# Side-chain changes at a nanobody interface

The target is 2,3,4,5-tetrahydropyridine-2,6-dicarboxylate N-succinyltransferase from unclassified Acidobacteriota, possibly just one domain of it.

Target sequence: MHLSAGSQIGGVLEPVGALPVIVEDDVLIGGNCGLYEGTVLKQRAMIGAGTILTGSTPLYDLVRGEVYRMEGDAPLVIPSDVVVVPGSRAIAAGQGKQWDISIYTPVIKYRDSKTGLSIRLEELLR

Starting nanobody, numbered sequentially like the target: QVQLQESGGGSVQAGGSLKLSCAASGRPLSLLTVGWFRQAPGQDREFVATIATNGWTHYADSVKGRFTISRDNAKNTGYLQMNSLKPEDTAVYYCAAVRPGGTISVRANLYWGQGTQVTVSS

Backbone model:
């Protein structure tokens, strides 16, 4: 695990729960990230600068077209060999839609350990 | 404040089984997330498995389906059942623990045991 400046693991956004933060081997974490309780980062995941991961924030997989969430007592799992970056989703109803506001959500931008490693390093070191 | 002692290591043939124990003292194990890590010669320590205070478990891909983490809070002891062992599983195995909501990672400030050797011959 490599943790860059301004990044934080654990402890502030929710009451202390039973679930840990799990960071598996060879995970790279860019600057100014927050990794909070109820998240699992599987091996070789790369977390781009400015990414916030909580159990309450959905993770949008742009490669497979899937959305991952914490479910019951199971944490949010970030798959191995992905690159996660900050993203946003449009608010679909109510005042947020009327104001054309988007809300932060993390996204999987790349999958596959062999593709984009040099690009990922540049994004993470910022 | 927390002391962990592993036992149950040894030598087995490939395909065999071992069960590791992690006896805890100083604090109730029911208040701790328990993990197992391993370190092969010349390699960095790596994550194997964890069990949260609510019983949720997580495994490294390399051991999933072969290893089972458990604990007995009444005996204040964690366990790692290792089945279908391979020569690649040869390592010193470490029990580790952290408060609920803490981080399970090789680089976190965990309570660590002293380790127990597991050797799997081909």
């Amino acid at each position: 695990m490599h943790l860059s400046a301004g990044s934080q693991i654990g402890g502030v956004l929710e009451p202390v729960g039973a679930l840990p933060v799990i960071v598996e081997d060879d995970v790279l974490i860019g600057g100014n990230c927050g990794l909070y309780e109820g998240t699992v980062l599987k091996q070789r995941a790369m977390i781009g600068a400015g990414t916030i991961l909580t159990g309450s924030t959905p993770l949008y997989d742009l490669v497979r077209g899937e959305v991952y969430r914490m479910e019951g007592d199971a944490p949010l799992v970030i798959p191995s060999d992905v690159v996660v970056v900050p993203g946003s989703r449009a608010i679909a109803a109510g005042q947020g839609k009327q104001w054309d506001i988007s809300i932060y959500t993390p996204v999987i931008k790349y999958r596959d350990s062999k593709t984009g490693l040099s690009i990922r390093l540049e994004e993470l070191l910022r | 404040q927390v002391q962990l002692q592993e036992s149950g290591g040894g030598s087995v043939q490939a395909g065999g089984s071992l069960k590791l124990s992690c006896a805890a003292s100083g604090r109730p194990l029911s208040l701790l997330t328990v993990g197992w890590f391993r370190q092969a010669p010349g390699q960095d320590r790596e994550f194997v498995a964890t069990i949260a205070t609510n019983g949720w478990t997580h495994y490294a891909d390399s051991v999933k389906g072969r290893f089972t983490i458990s604990r007995d809070n009444a005996k204040n002891t964690g366990y790692l059942q290792m089945n279908s062992l391979k020569p690649e599983d040869t390592a010193v195995y470490y029990c580790a623990a952290v408060r609920p909501g803490g981080t399970i990672s090789v680089r976190a400030n965990l309570y660590w045991g002293q380790g127990t050797q597991v050797t799997v011959s081909s």

All structures and binding effects here are computed, and none has been tested by experiment.

## I104F

How does I104F, in the binder's CDR3, compare in affinity with the parent, the best design so far?

Result: It closely matches the parent in predicted affinity, and the parent stays.

I104 makes backbone-to-backbone hydrogen bonds with the target's V21 and V23, and F104 keeps them. These bonds use no side-chain atoms, which may be why one large hydrophobic residue can stand in for another.

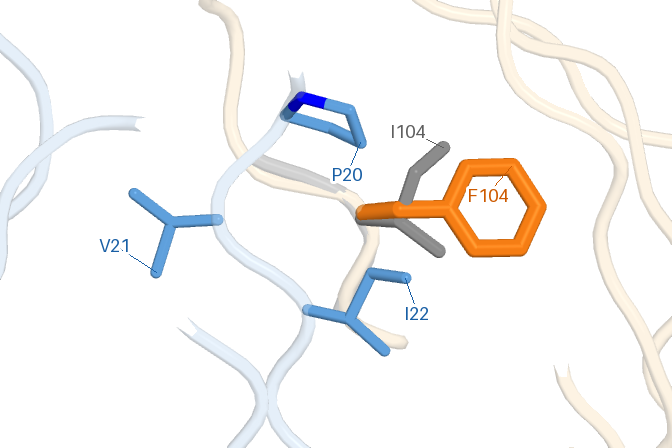
I104F near target P20, V21 and I22, with the old side chain gray, the new one orange and target residues blue. Here and below, any dashes link polar atoms that lie close in one sampled model; some don't hold up in repeat predictions, and the text doesn't count them.

## T103I

What is the binding verdict on T103I, next door in CDR3?

Result: Indifferent, with no real change predicted, so it is not kept.

Threonine and isoleucine both rest against the target's I9, and the mutant adds contact between binder I104 and target I22. Isoleucine is greasier but branches at the same carbon, and the extra nonpolar surface brings no evident benefit.

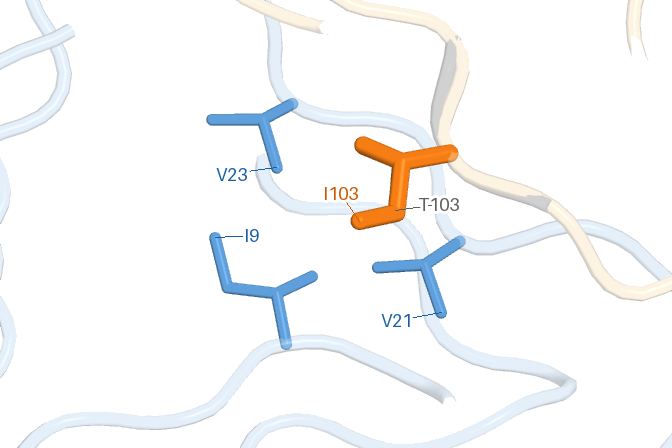
T103I with target I9, V21 and V23.

## N54T

Would N54T, in CDR2, count as an affinity-maturing change?

Result: No, modeled affinity stays flat, and N54 remains.

The asparagine lies against the target's A18, whereas the shorter threonine only grazes A18 and L19. Loosening this contact costs little, suggesting that it carries little of the interface.

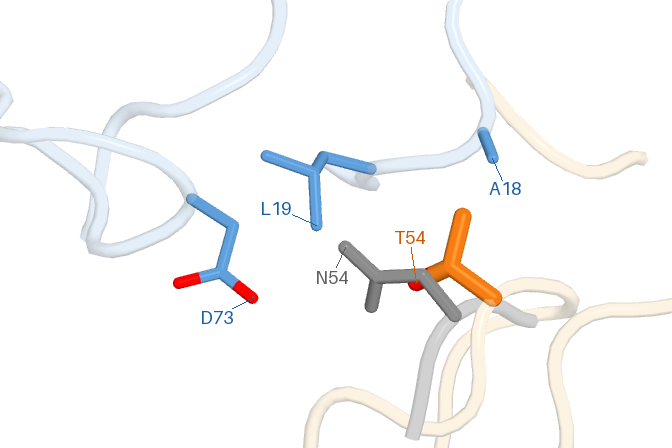
N54T with target A18, L19 and D73.

## G102S

How does G102S, in CDR3, look for binding?

Result: Poor. Predicted binding deteriorates, and the parent stands.

G102 forms a main-chain hydrogen bond with the backbone of target V21. The serine mutant cannot be placed reliably, so its contacts are unknown. Glycine reaches backbone angles that other residues find costly, and the loop may need that freedom here.

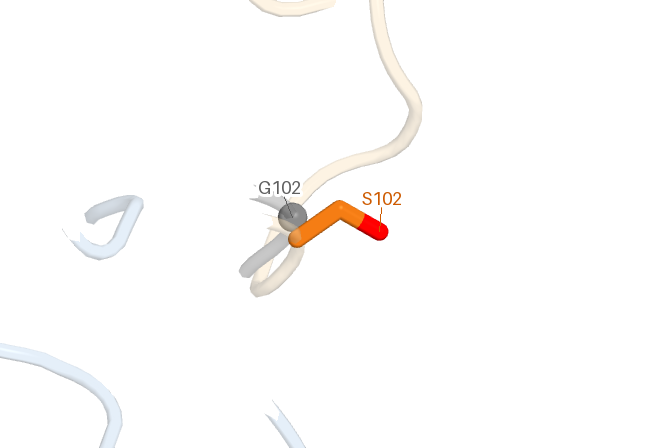
G102S, with no target residue close enough to be drawn.

## G101V

Is the CDR3 mutant G101V better than the parent, worse, or the same?

Result: Far worse, by prediction, and it is discarded.

G101 brushes the target's G17 to V21 stretch and E37. With valine, the model finds no trustworthy binding arrangement. Valine branches right beside the backbone, so it may crowd this spot or restrict the loop.

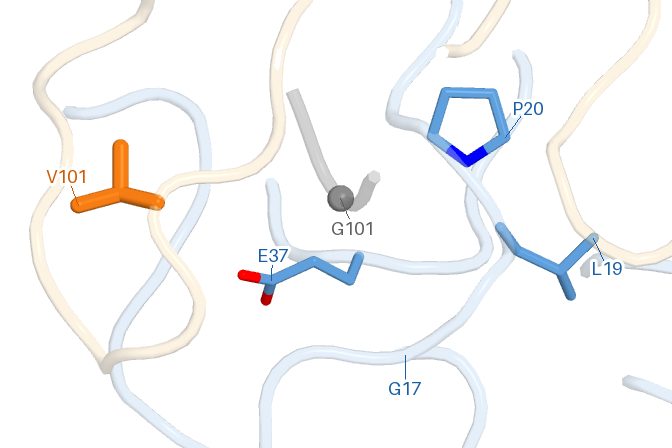
G101V laid onto the earlier design's pose, with target G17, L19, P20 and E37.

## G101R

Does G101R, at the same position, bind less well than the parent?

Result: No, it is expected to bind about as well, and the parent is retained.

Arginine reaches the target's P15, A18 and E37. Elsewhere, binder S105 gains contact with target V23, while binder R107 loses its hydrogen bond to the backbone of target M1. Size alone therefore cannot explain the valine result: arginine is larger, but flexible and unbranched near the backbone.

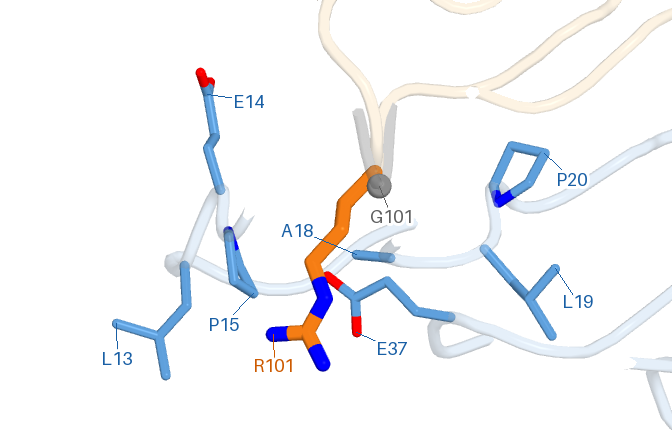
G101R with target P15, A18, E37 and their neighbors.

## H58F and G102L

How does a mutant with H58F in CDR2 and G102L in CDR3 compare with the parent?

Result: Its predicted affinity falls far short, and neither change is kept.

In the parent, H58 leans on target I22 and V40 and hydrogen-bonds to E24, while G102 pairs with V21. The mutant has no dependable modeled position. Phenylalanine cannot make histidine's hydrogen bond, and leucine replaces a glycine where even serine is unfavorable. Either change, or both, could be responsible.

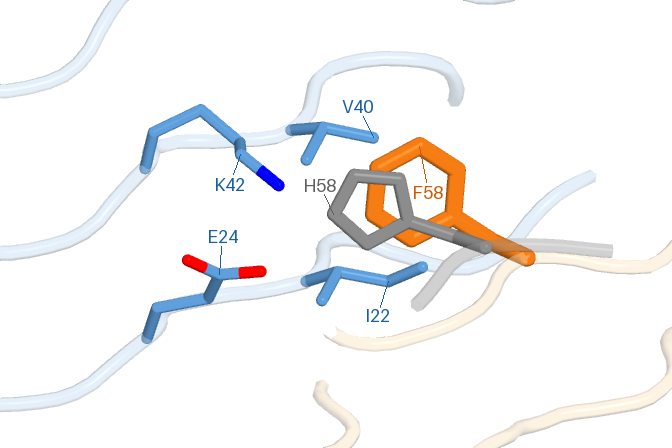
H58F with target I22, E24, V40 and K42.

## G101A

What is the verdict on G101A, in CDR3?

Result: Favorable, with stronger binding predicted. This mutant becomes the parent.

Where glycine only skims the surface, A101 sits against target E37 and makes a backbone hydrogen bond to E14. Binder R99 also gains a hydrogen bond to the backbone of target G11. A methyl group plausibly fills a little space and steadies the loop, without valine's branching or arginine's long, mobile chain.

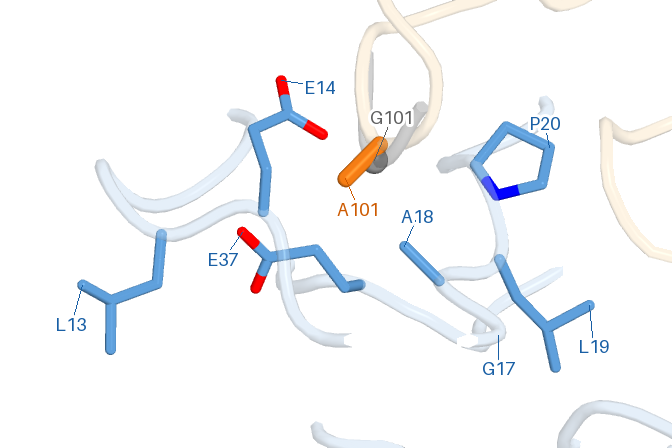
G101A with target E14, E37 and surrounding residues.

## T103P and S105T

Would T103P with S105T, both in CDR3, mature affinity?

Result: No, the pair sharply erodes computed affinity and is dropped.

P103 still touches target I9, and T105 settles against M1, which serine hardly reaches. Binder N54 gains contact with target G17, while framework F47 loses contact with target E24. These shifts do not explain so large a loss. Proline might strain the segment pairing with V21 and V23, but the changes are not tested separately.

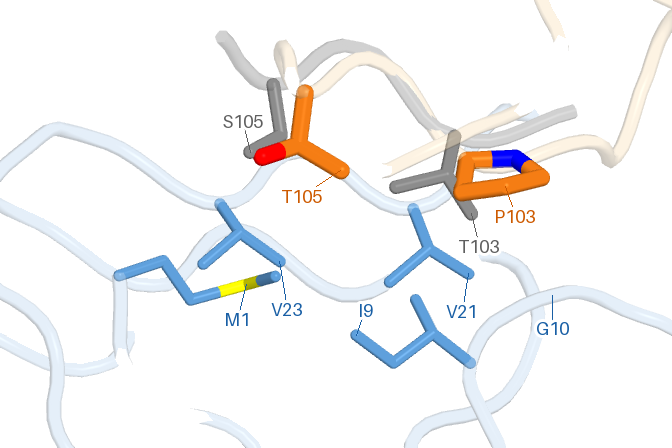
T103P and S105T with target M1, I9, V21 and V23.

## W56Y

How does W56Y, in CDR2, look for binding?

Result: Promising. Modeled binding improves, and the change joins G101A in the parent.

Tryptophan covers the target's L19, I22, V40 and P75. Tyrosine keeps L19 and P75, gives up I22 and V40, and picks up A74. The smaller ring may sit more comfortably against this nonpolar loop surface, although the contacts alone do not establish why.

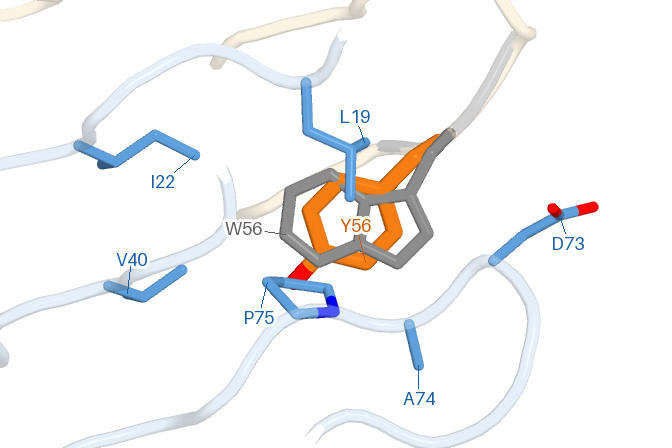
W56Y with target L19, I22, V40, A74 and P75.

## I104T

Is I104T, in CDR3, better than the parent, worse, or the same?

Result: Much worse in the prediction, so isoleucine stays.

The parent's I104 hydrogen-bonds to the backbone of target V21 and V23, but the threonine mutant yields no reliable complex. Since phenylalanine is tolerated, hydrophobic bulk may be what holds this backbone in place. Even a residue that bonds through its main chain can depend on its side chain.

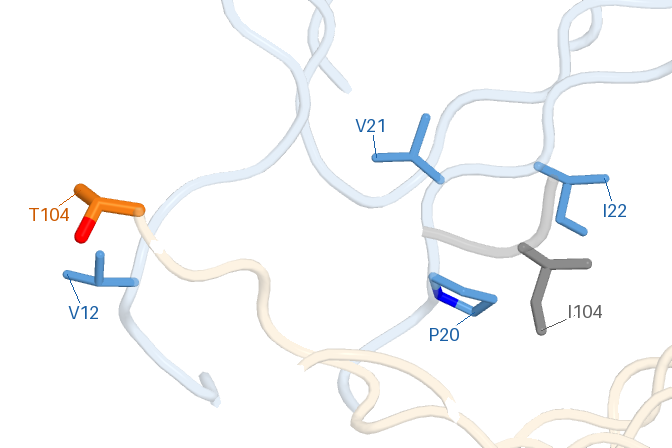
I104T laid onto the earlier design's pose, with target V12, P20, V21 and I22.

## T50V and G102S

Does a mutant with T50V in CDR2 and G102S in CDR3 bind less well than the parent?

Result: Yes, it is predicted to bind far less well, and both changes are rejected.

V50 touches target I22 as threonine does, and S102 retains the backbone bond to V21. However, the hydrogen bonds from binder R99 to target G11 and from binder A101 to target E14 disappear. Serine is the likelier culprit, since it is unfavorable alone, and it may displace the preceding stretch of loop.

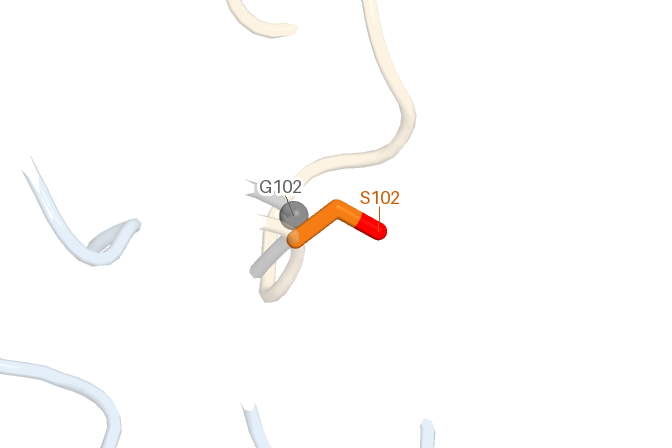
G102S in the double mutant, with no target residue near enough to be drawn.

## P100A and R107N

How does P100A with R107N, both in CDR3, compare with the parent?

Result: It outperforms the parent in predicted affinity, and both changes are carried forward.

P100 rests against target E14, whereas A100 makes a backbone hydrogen bond to it. Alanine has the backbone NH that proline lacks, a suitable partner for glutamate. R107 lies against target M1 in this parent, while N107 hydrogen-bonds to that residue's backbone. Binder N54 and S105 also gain contact with target G17 and M1, respectively. The benefit cannot be assigned to either change alone.

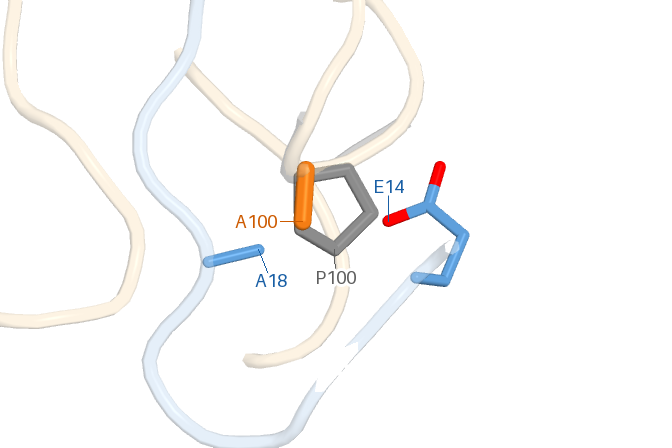
P100A with target E14 and A18.

## A52Y

What is the verdict on A52Y, in CDR2?

Result: Indifferent. Computed binding hardly moves, and A52 stays.

Alanine touches target P20, and tyrosine extends across L19, P20, I22 and P75. Binder A101 gains packing against target E14 and A18, but H58 trades target I22 for K42, and N54 and S105 lose their contacts with target G17 and M1. The ring seems to redistribute contacts without a net gain.

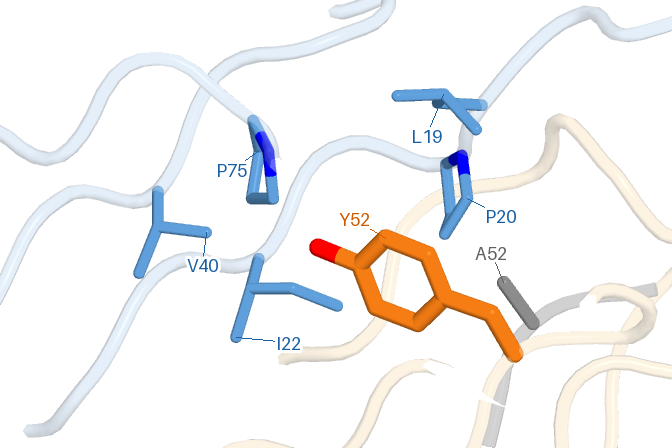
A52Y with target L19, P20, I22, V40 and P75.

## A52Y and Y59H

Would A52Y combined with Y59H, also in CDR2, mature affinity?

Result: No, predicted affinity stays level, and the parent is unchanged.

Y52 covers the same patch as before, while position 59 only grazes target E24 with either ring. Among other shifts, binder N54 moves from target G17 to D73, and binder R99 loses its bond to target G11. As A52Y alone is also neutral, Y59H appears to matter little.

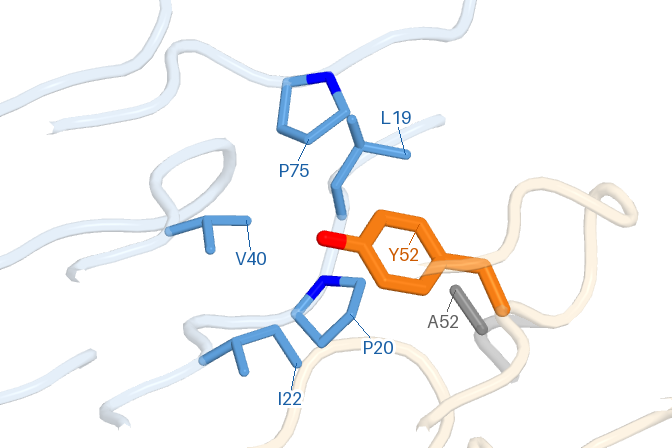
A52Y in the double mutant, with target L19, P20, I22, V40 and P75.

## T50V

How does T50V, in CDR2, look on its own?

Result: Unremarkable, with modeled binding essentially unchanged, so T50 remains.

Threonine and valine have nearly the same shape, and both touch target I22, so the hydroxyl seems dispensable. This further implicates G102S in the earlier pairing, although the parent now differs.

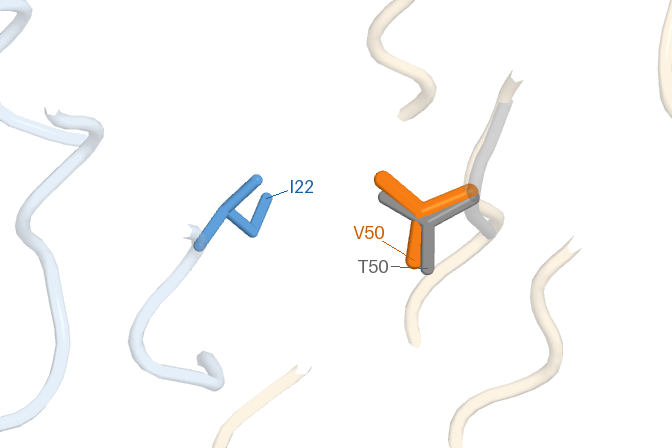
T50V with target I22.

## What this target wants from a binder

The best design carries W56Y, P100A, G101A and R107N. It is predicted to bind far better than the starting nanobody, and its interface is modeled with confidence.

Final sequence: QVQLQESGGGSVQAGGSLKLSCAASGRPLSLLTVGWFRQAPGQDREFVATIATNGYTHYADSVKGRFTISRDNAKNTGYLQMNSLKPEDTAVYYCAAVRAAGTISVNANLYWGQGTQVTVSS

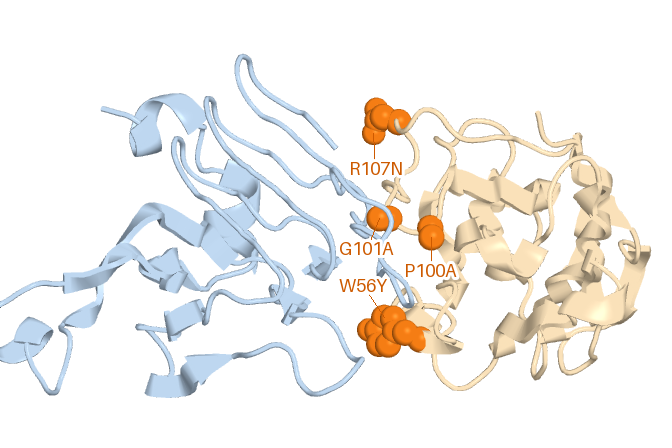
The final complex, with the target pale blue, the binder pale orange and side chains that differ from the start as orange spheres.

The predictions favor a CDR3 that holds the target largely through backbone hydrogen bonds. Binder G102 and I104 pair with target V21 and V23, with glycine preferred at 102 and a large hydrophobic residue at 104. Alanines at 100 and 101 offer their backbones to target E14, which also forms a salt bridge with binder R99. Asparagine at 107, favored together with A100, bonds to the backbone of target M1.

In CDR2, the models prefer tyrosine to tryptophan at 56, where it finally lies against target L19, I22, A74 and P75. Binder H58 combines packing on target I22 and V40 with a hydrogen bond to E24. In the framework, F47 contacts target I22 and E24, and D61 forms a salt bridge with target K42, though neither is varied here.

The predictions argue against replacing G102, putting valine at 101 or threonine at 104, and combining T103P with S105T or H58F with G102L. Extra bulk or hydrophobicity at 50, 52 or 103 is tolerated, but brings no expected gain.